# Shaping a nanobody against a DUF86 protein

The target is a DUF86 domain-containing protein from Eubacteriales, and the sequence used here may be a single domain of it.

Target sequence: MPRIEDSERDINIISHILDYCRDIETTHAEFSRSKEKFFLTRTYQNAVGMCVLQIGELVKHLSPAFTKAHPSIDWRSAARARDIYAHHYGRMDFEIAWETATTVIDELTAFCEEYLS

The site has two neighboring parts: a mostly helical stretch from target K35 to Q45, and a stretch from target H87 to F94 that is mostly loop. The binder is a nanobody of 124 residues, whose variable loops are CDR1, CDR2 and CDR3.

Starting sequence: QVKLEESGGGLVQAGGSLRLSCAASERIFSDSSVAWFRQAPGAEREFVAVILWNGGKTYYADSVKGRFTISRDNAKVTVYLQMNNLKREDTAVYFCAVNRRGNQALGVKDMDYWGQGTQVTVSS

This is the structural model for those sequences.
Amino acid sequence: MPRIEDSERDINIISHILDYCRDIETTHAEFSRSKEKFFLTRTYQNAVGMCVLQIGELVKHLSPAFTKAHPSIDWRSAARARDIYAHHYGRMDFEIAWETATTVIDELTAFCEEYLS
Amino acid sequence: QVKLEESGGGLVQAGGSLRLSCAASERIFSDSSVAWFRQAPGAEREFVAVILWNGGKTYYADSVKGRFTISRDNAKVTVYLQMNNLKREDTAVYFCAVNRRGNQALGVKDMDYWGQGTQVTVSS
Repeated sequence: MPRIEDSERDINIISHILDYCRDIETTHAEFSRSKEKFFLTRTYQNAVGMCVLQIGELVKHLSPAFTKAHPSIDWRSAARARDIYAHHYGRMDFEIAWETATTVIDELTAFCEEYLS
Repeated sequence: QVKLEESGGGLVQAGGSLRLSCAASERIFSDSSVAWFRQAPGAEREFVAVILWNGGKTYYADSVKGRFTISRDNAKVTVYLQMNNLKREDTAVYFCAVNRRGNQALGVKDMDYWGQGTQVTVSS
């Protein structure tokens, strides 16, 4: 539940983060949540990567007050997760990219859903 | 431009081993990857294993993990596929392929150059 002191801007950012998390879940469903398909399929990687990039940008705009109040998420790591998917600047580490797309996103999704409920 | 020549295929009994070689006609750049694919009759070409040229990181299809090993020899510009504990379902034409455009995805359509293929037949 949003707190009375939470800014409308931060609440809206969390809502948009959740939308991208759900887009990642839809993408996983389309590819049967297959780790092998993920590293073999550019469209799978790109669909997830676009969402992760947007989530990272949104996290950077959360107020310091919000991130301090909600320490269960590592917001610094979430903001930097997009670097894993910066594929036109270097080689992707597929193991780390997959963990981000699954475990990290699942944790973030659970947080956003509880916060907005 | 890059010509790939596979060798080492043949007939082998189930449980046996083979080593495939893929010799490249010229230098492979450090941000390239070299992969093995296989195609059984009537099936689509499927991924087997890949080695990233820089750092030598490897990935395997689940069906071959623990049985197959991909490796390389920089000096000979050659990639190897050591296939152990071969099974009837490993029967296929094996192709090596090179992706010269960074290492985002390693599927069939991402490969720039293909070899001609070498037949592997596993008998009971």

Residues are numbered sequentially along each chain, not by an antibody scheme. All structures and binding effects described here are computed, and none is measured. Each candidate is built from and compared with the incumbent, the best design so far. The first incumbent is the starting design, which has no reliable predicted placement on the target.

## CDR3 and position 59 of CDR2

Candidate 1. What follows from Y59Q in CDR2 and A105S in CDR3, where neither old residue has contacts that can be assigned?

Result: Computed binding goes down, and the starting design stays. The candidate also lacks a reliable placement, so no contacts explain the loss.

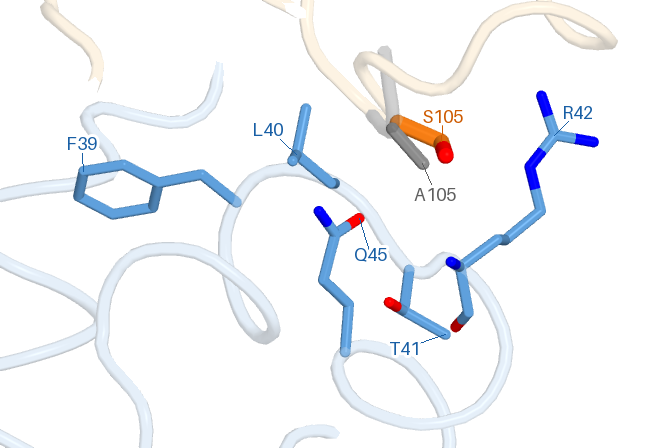
A105S near target T41 and R42, with the old side chain gray, the new one orange and target residues blue. In every panel, a dashed line is a polar contact in that particular model; the text counts only contacts that most of the models share.

Candidate 2. How does the design fare with A105V and D110E, which enlarge two CDR3 residues whose partners are unknown?

Result: It is a poorer predicted binder and is dropped. Valine adds branching and glutamate keeps the negative charge, but without a settled complex their effects cannot be traced.

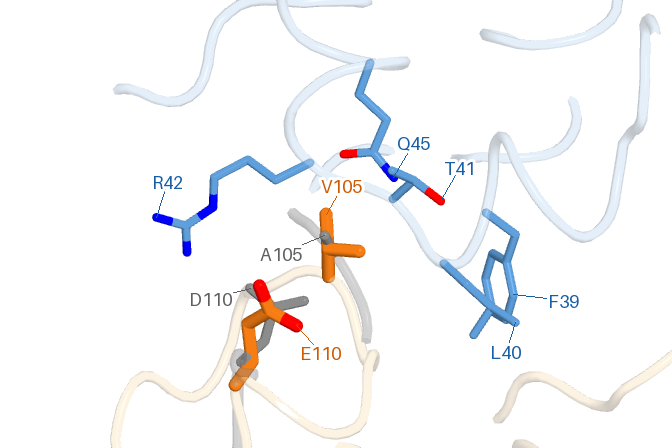
A105V and D110E beside target L40, T41 and R42.

Candidate 3. What happens when R101Q and D110Y remove two CDR3 charges, again with no known contacts?

Result: Computed binding goes up, and both replacements carry forward. The nanobody now takes a definite position, with its Y110 against target R42 and its Q101 grazing target Y89. An aromatic ring can lie along an arginine side chain, which may help, although the two replacements are not tested separately.

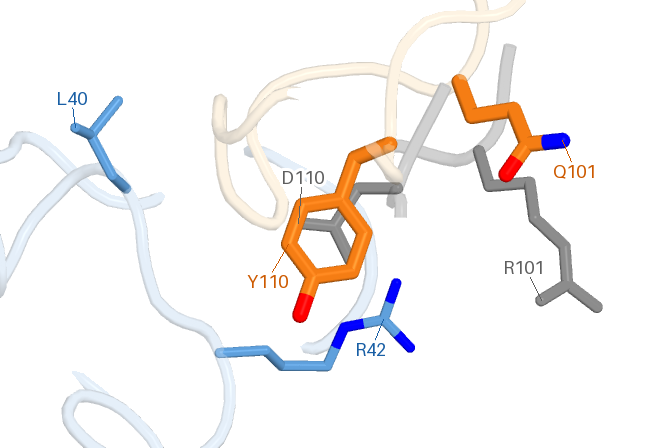
D110Y and R101Q with target L40 and R42.

Candidate 4. Binder Q104 lightly brushes target Q45, G90, M92 and F94. What does Q104L do?

Result: Predicted binding falls, so glutamine stays. The placement becomes uncertain. Leucine is similar in size but cannot form side-chain hydrogen bonds, which suggests that this spot needs the polar amide.

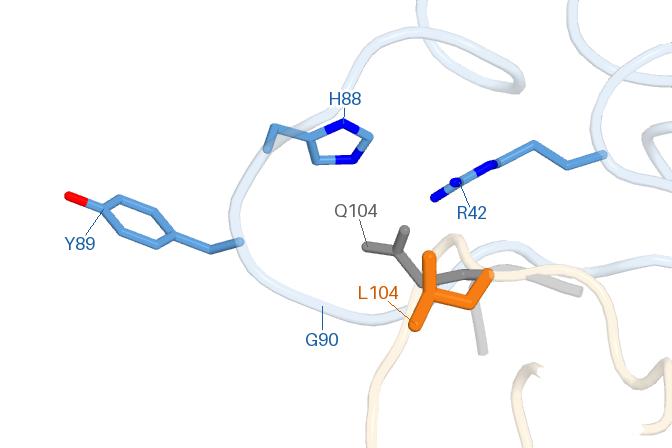
Q104L near target R42, H88, Y89 and G90.

Candidate 5. Binder Y59 rests against target F39, F94 and E95, while binder L106 touches target F94 and shares a backbone hydrogen bond with target F39. What comes of Y59F with L106W?

Result: The pair makes a poorer predicted binder and is set aside. No dependable complex emerges to show whether the lost hydroxyl, the added bulk or their combination matters.

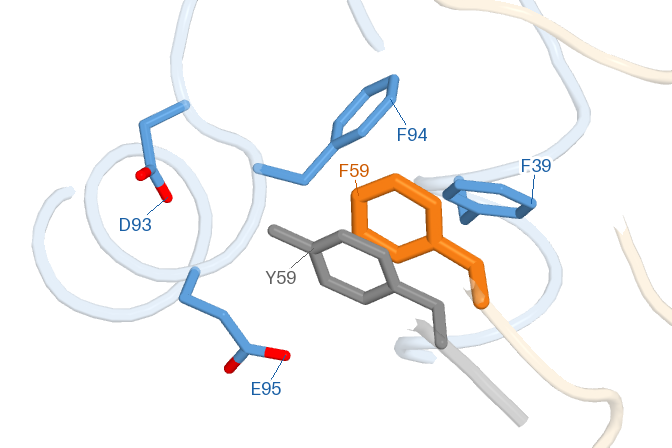
Y59F among target F39, F94 and E95.

Candidate 6. Binder Y59 has those same neighbors, and binder Y110 lies against target R42. How do Y59R and Y110F compare with the two tyrosines?

Result: Computed binding goes down sharply, and the incumbent holds. The model cannot place this candidate reliably. Arginine may be ill suited to the target's two phenylalanines, but position 110 loses its hydroxyl at the same time.

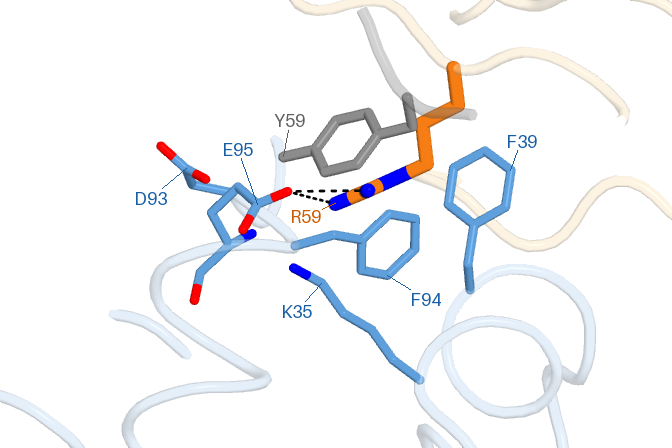
Y59R with target K35, F39, F94 and E95.

## Around target F39 and R91

Candidate 7. Binder N99 in CDR3 has no consistent contact with the target. What is the effect of lengthening it by one carbon, with N99Q?

Result: This is a better predicted binder and becomes the incumbent. Q99 has no regular target partner either, but binder N54 now meets target R91. The benefit is probably indirect, perhaps through a shift in loop shape.

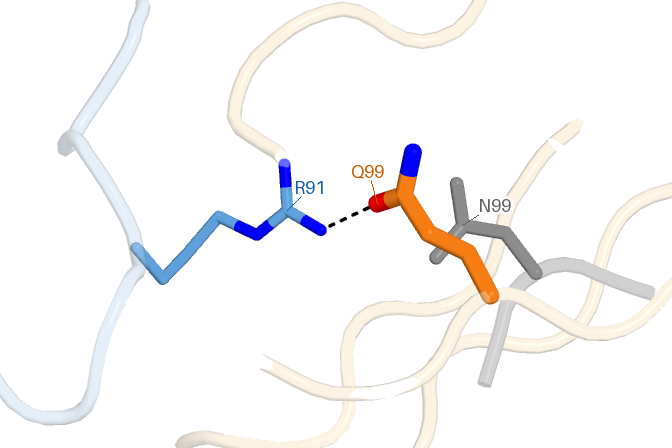
N99Q shown with target R91.

Candidate 8. Binder L106 still touches target F94 and bonds to the backbone of target F39. What does L106W do alone?

Result: Computed binding drops, and leucine is retained. Tryptophan keeps the backbone bond and touches both target phenylalanines, and binder V50 reaches target F39. However, binder N54 leaves target R91, and binder Q104 loses its hydrogen bond to the backbone of target M92. In this setting, fitting the larger ring seems to cost contacts elsewhere.

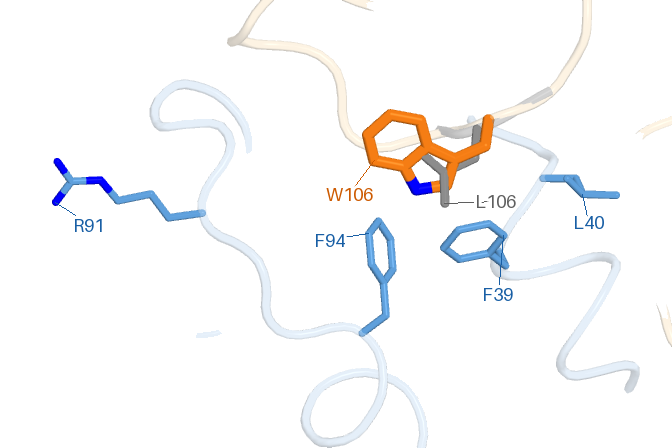
L106W beside target F39, L40, R91 and F94.

Candidate 9. Binder Q101 now has no regular partner, whereas binder Q104 sits against target H87, R91 and M92 and hydrogen-bonds to the backbones of target G90 and M92. What follows from Q101F and Q104Y?

Result: The candidate is a much poorer predicted binder and is discarded. Its position on the target is unresolved. Tyrosine plausibly cannot reproduce the amide's bonds in that space, though Q101F may contribute.

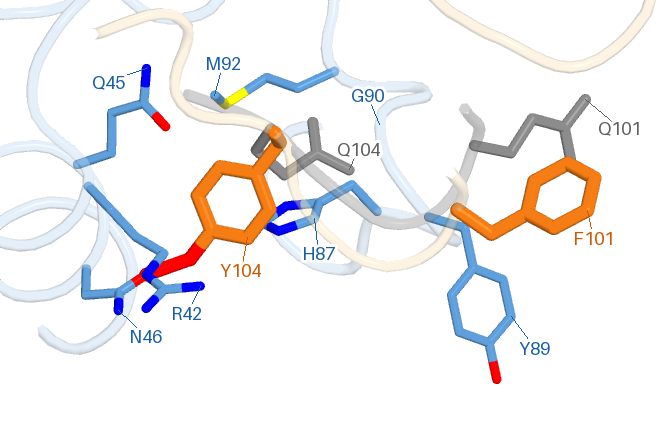
Q104Y and Q101F with target Q45, H87, G90 and M92.

Candidate 10. In CDR2, L52 touches target R91, and Y59 lies against target F94 while hydrogen-bonding to its backbone. How do L52M and Y59W fare?

Result: Computed binding goes down, so neither is kept. W59 contacts target F39 and F94 without the hydrogen bond, and M52 has no lasting contact. Bonds from binder D62 to target E36 and from binder Q104 to target M92 also vanish, suggesting that the pair disturbs the wider fit.

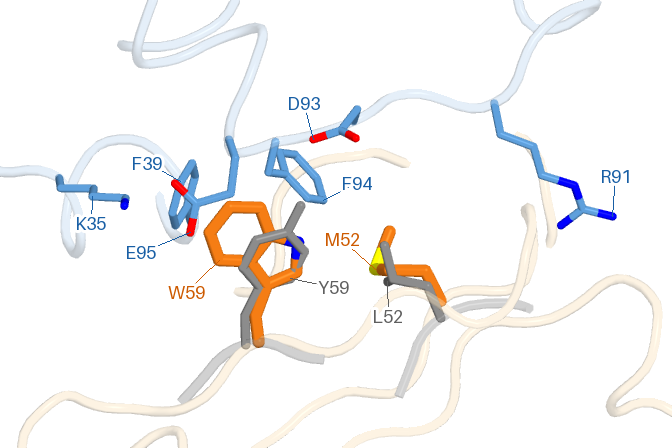
Y59W and L52M near target F39, R91 and F94.

Candidate 11. Binder S33 in CDR1 makes no consistent contact, and binder A105 nestles against target T41 and R42. What happens with S33P and A105G?

Result: Predicted binding falls steeply, leaving the incumbent in place. No clear placement remains. Proline restricts the backbone, while glycine loosens it and removes a contacting methyl group, so either could unsettle the loops.

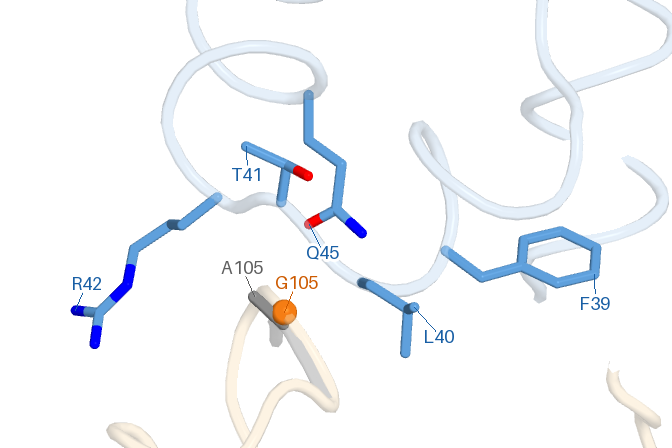
A105G beside target T41 and R42.

Candidate 12. Binder S33 still lacks a target partner, and binder L106 still meets target F94 and the backbone of target F39. What do S33G and L106W do together?

Result: Computed binding goes up, and both enter the incumbent. W106 keeps the backbone bond and, along with binder V50, presses against target F39. Binder N54 loses target R91, and binder Y59 loses its bond to target F94.

Only S33G separates this design from candidate 8, so glycine makes the difference when tryptophan is present. It may supply room or flexibility, since the bond from binder Q104 to target M92 survives this time.

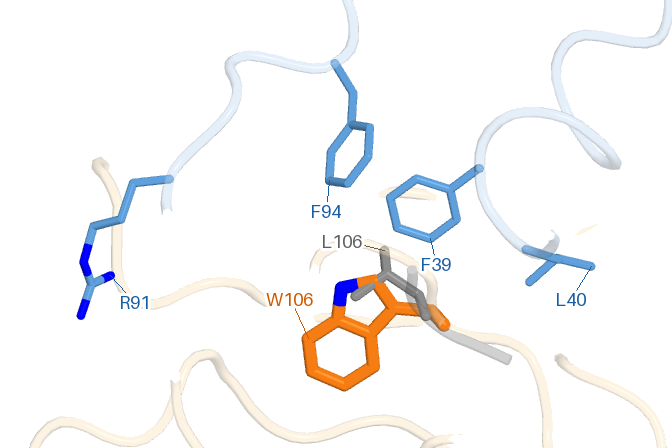
L106W with target F39, L40, R91 and F94.

## Around target R42 and the CDR2 face

Candidate 13. Binder A105 touches target T41 and R42, and binder Y110 now both lies along target R42 and hydrogen-bonds to its backbone. What comes of A105L and Y110S?

Result: A far poorer predicted binder results, and it is not kept. Its placement is unreliable. Leucine may crowd a space suited to alanine, and serine lacks tyrosine's ring and reach, but their shares of the loss are unknown.

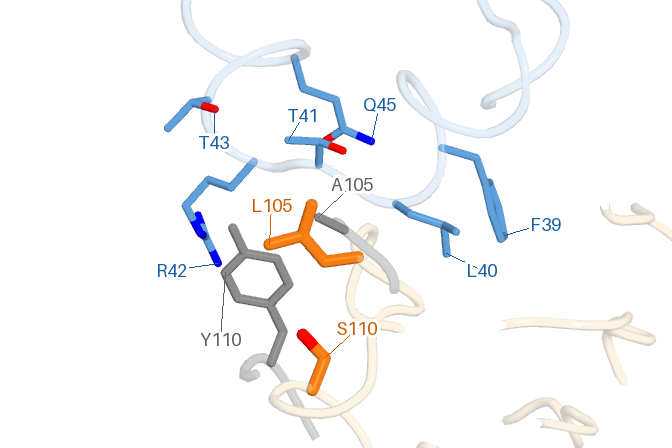
A105L and Y110S near target T41, R42 and T43.

Candidate 14. Binder L52 currently has no persistent contact, while binder Y59 touches target F39, F94 and E95. How does the design respond to L52F and Y59F?

Result: It becomes a better predicted binder, and both replacements carry forward. F52 reaches target F39 and R91, and F59 lies against target K35, E36, F39 and F94. Enclosing target F39 with more nonpolar surface is a likely reason. Y59F also appears in the rejected candidate 5, so it cannot be assumed to help alone.

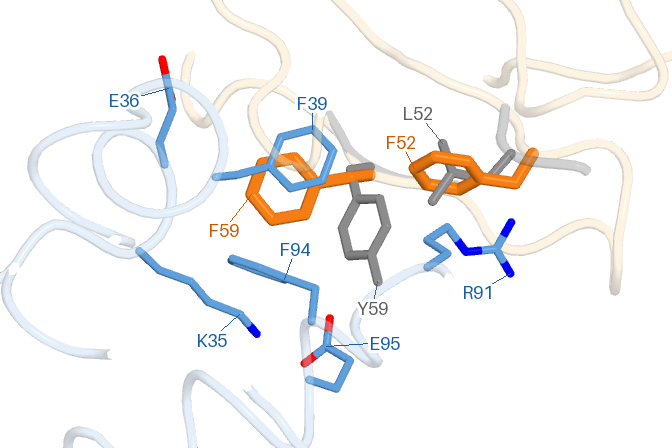
Y59F and L52F among target K35, E36, F39, R91 and F94.

## CDR3 along the target backbone, and the edge of CDR2

Candidate 15. Binder N54 has no regular partner, and binder G107 shares a backbone hydrogen bond with target L40. What do N54F and G107L do?

Result: Computed binding drops a long way, and the incumbent stands. The complex is no longer well defined. A side chain at 107 may obstruct the close approach of the two backbones, although N54F could also be responsible.

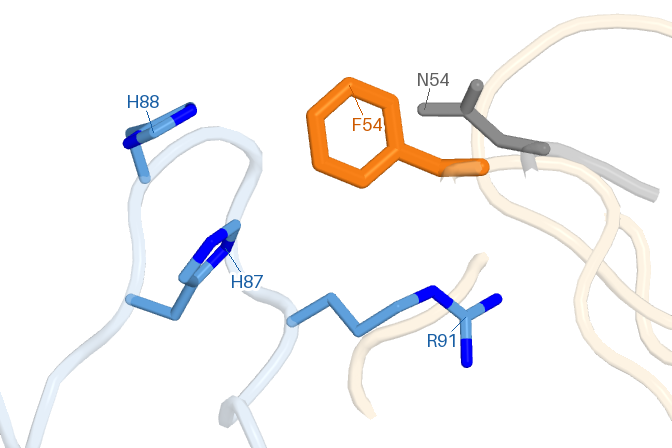
N54F near target H87, H88 and R91.

Candidate 16. Binder F59 touches target K35, E36, F39 and F94. Binder Q104 rests on target R91 and M92, bonds to the backbones of target G90 and M92, and bonds through its own backbone to target Q45. What follows from F59M and Q104F?

Result: This is a poorer predicted binder, so both are dropped. M59 retains only target F39, F104 merely skims target Q45, R91 and F94, and binder Y110 loses its bond to target R42. Both the missing ring at 59 and the missing amide at 104 are plausible causes.

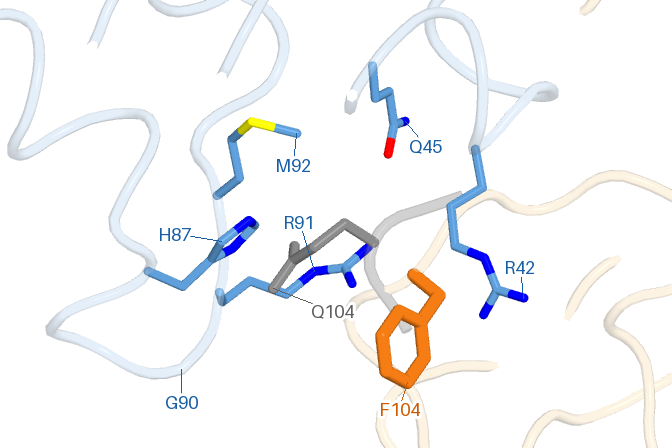
Q104F with target Q45, G90, R91 and M92.

Candidate 17. Binder K57 forms a salt bridge with target D93, and binder G107 bonds to the backbone of target L40. How do K57S and G107R fare?

Result: Predicted binding is much weaker, and the incumbent is unchanged. There is no trustworthy placement to inspect. Serine cannot form the salt bridge and arginine adds bulk beside the backbone bond, so either may be costly.

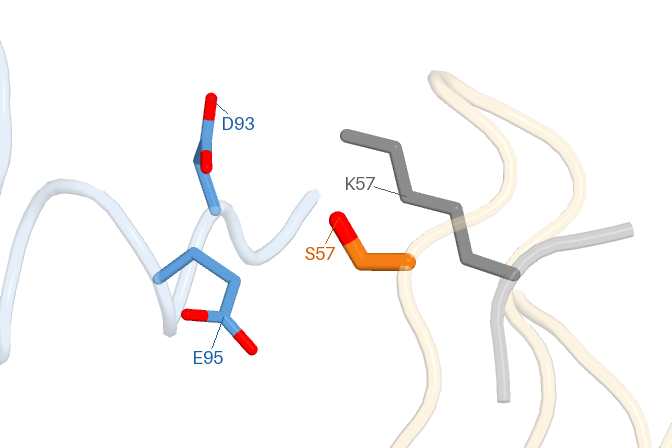
K57S beside target D93 and E95.

Candidate 18. Binder G102 has no lasting target contact, while binder G107 has its bond to target L40. What happens when G102N and G107E give both a side chain?

Result: Computed binding goes down greatly, and both glycines stay. E107 touches target L40 and T41 and bonds to the backbone of target R42, but the bond to target L40 is gone. N102 finds no regular partner, while the backbone of binder D31 gains a bond to target R91.

Meanwhile binder F52 leaves target F39, and binder Q104 and Y110 lose their bonds to target G90 and R42, respectively. The new contacts appear to displace a more favorable arrangement.

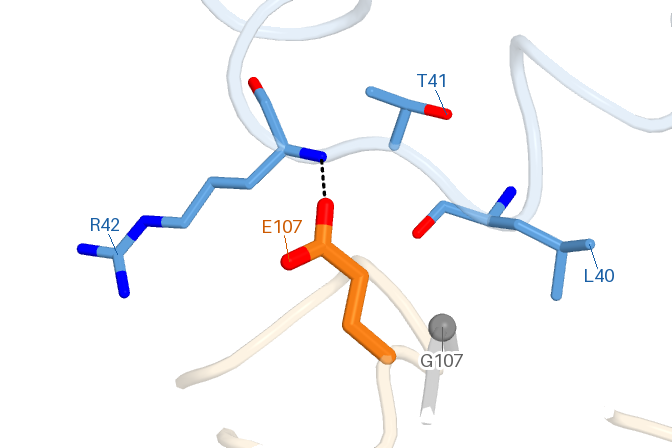
G107E against target L40, T41 and R42.

## The whole interface

The best design is candidate 14, which carries S33G, L52F, Y59F, N99Q, R101Q, L106W and D110Y. It is a far better predicted binder than the start, and its interface is modelled with moderate confidence.

Final sequence: QVKLEESGGGLVQAGGSLRLSCAASERIFSDSGVAWFRQAPGAEREFVAVIFWNGGKTFYADSVKGRFTISRDNAKVTVYLQMNNLKREDTAVYFCAVQRQGNQAWGVKYMDYWGQGTQVTVSS

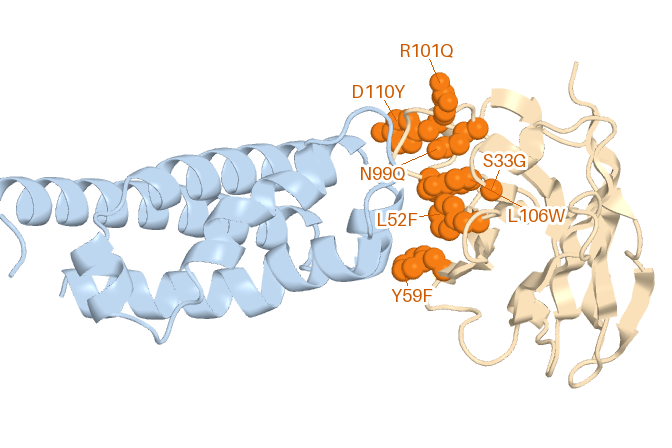
The final complex, with the target pale blue, the binder pale orange and side chains that differ from the start as orange spheres.

The predictions favor a nonpolar, largely aromatic enclosure for target F39, supplied by binder F47 in the framework together with V50, F52, F59 and W106. Tryptophan at 106 is favored here only alongside glycine at 33. That glycine and glutamine at 99 show that residues without steady target contacts can still matter.

Along target F39 to R42, the favored design uses backbone hydrogen bonds from binder W106 and G107, a small alanine at 105, and a hydrogen bond from binder N103 to target R42. Binder Y110 offers that same arginine both a ring and a hydrogen bond. On the other side of the site, the predictions favor glutamine at 104, bonding to the backbones of target G90 and M92, and retain a positive lysine at 57 opposite target D93.

The predictions argue against hydrophobic or aromatic replacements at 104, side chains at 107, departures from alanine at 105 or tyrosine at 110, and residues other than phenylalanine or tyrosine at 59. Apart from Q104L, these warnings come from paired replacements, so they mark patterns to avoid rather than isolated causes.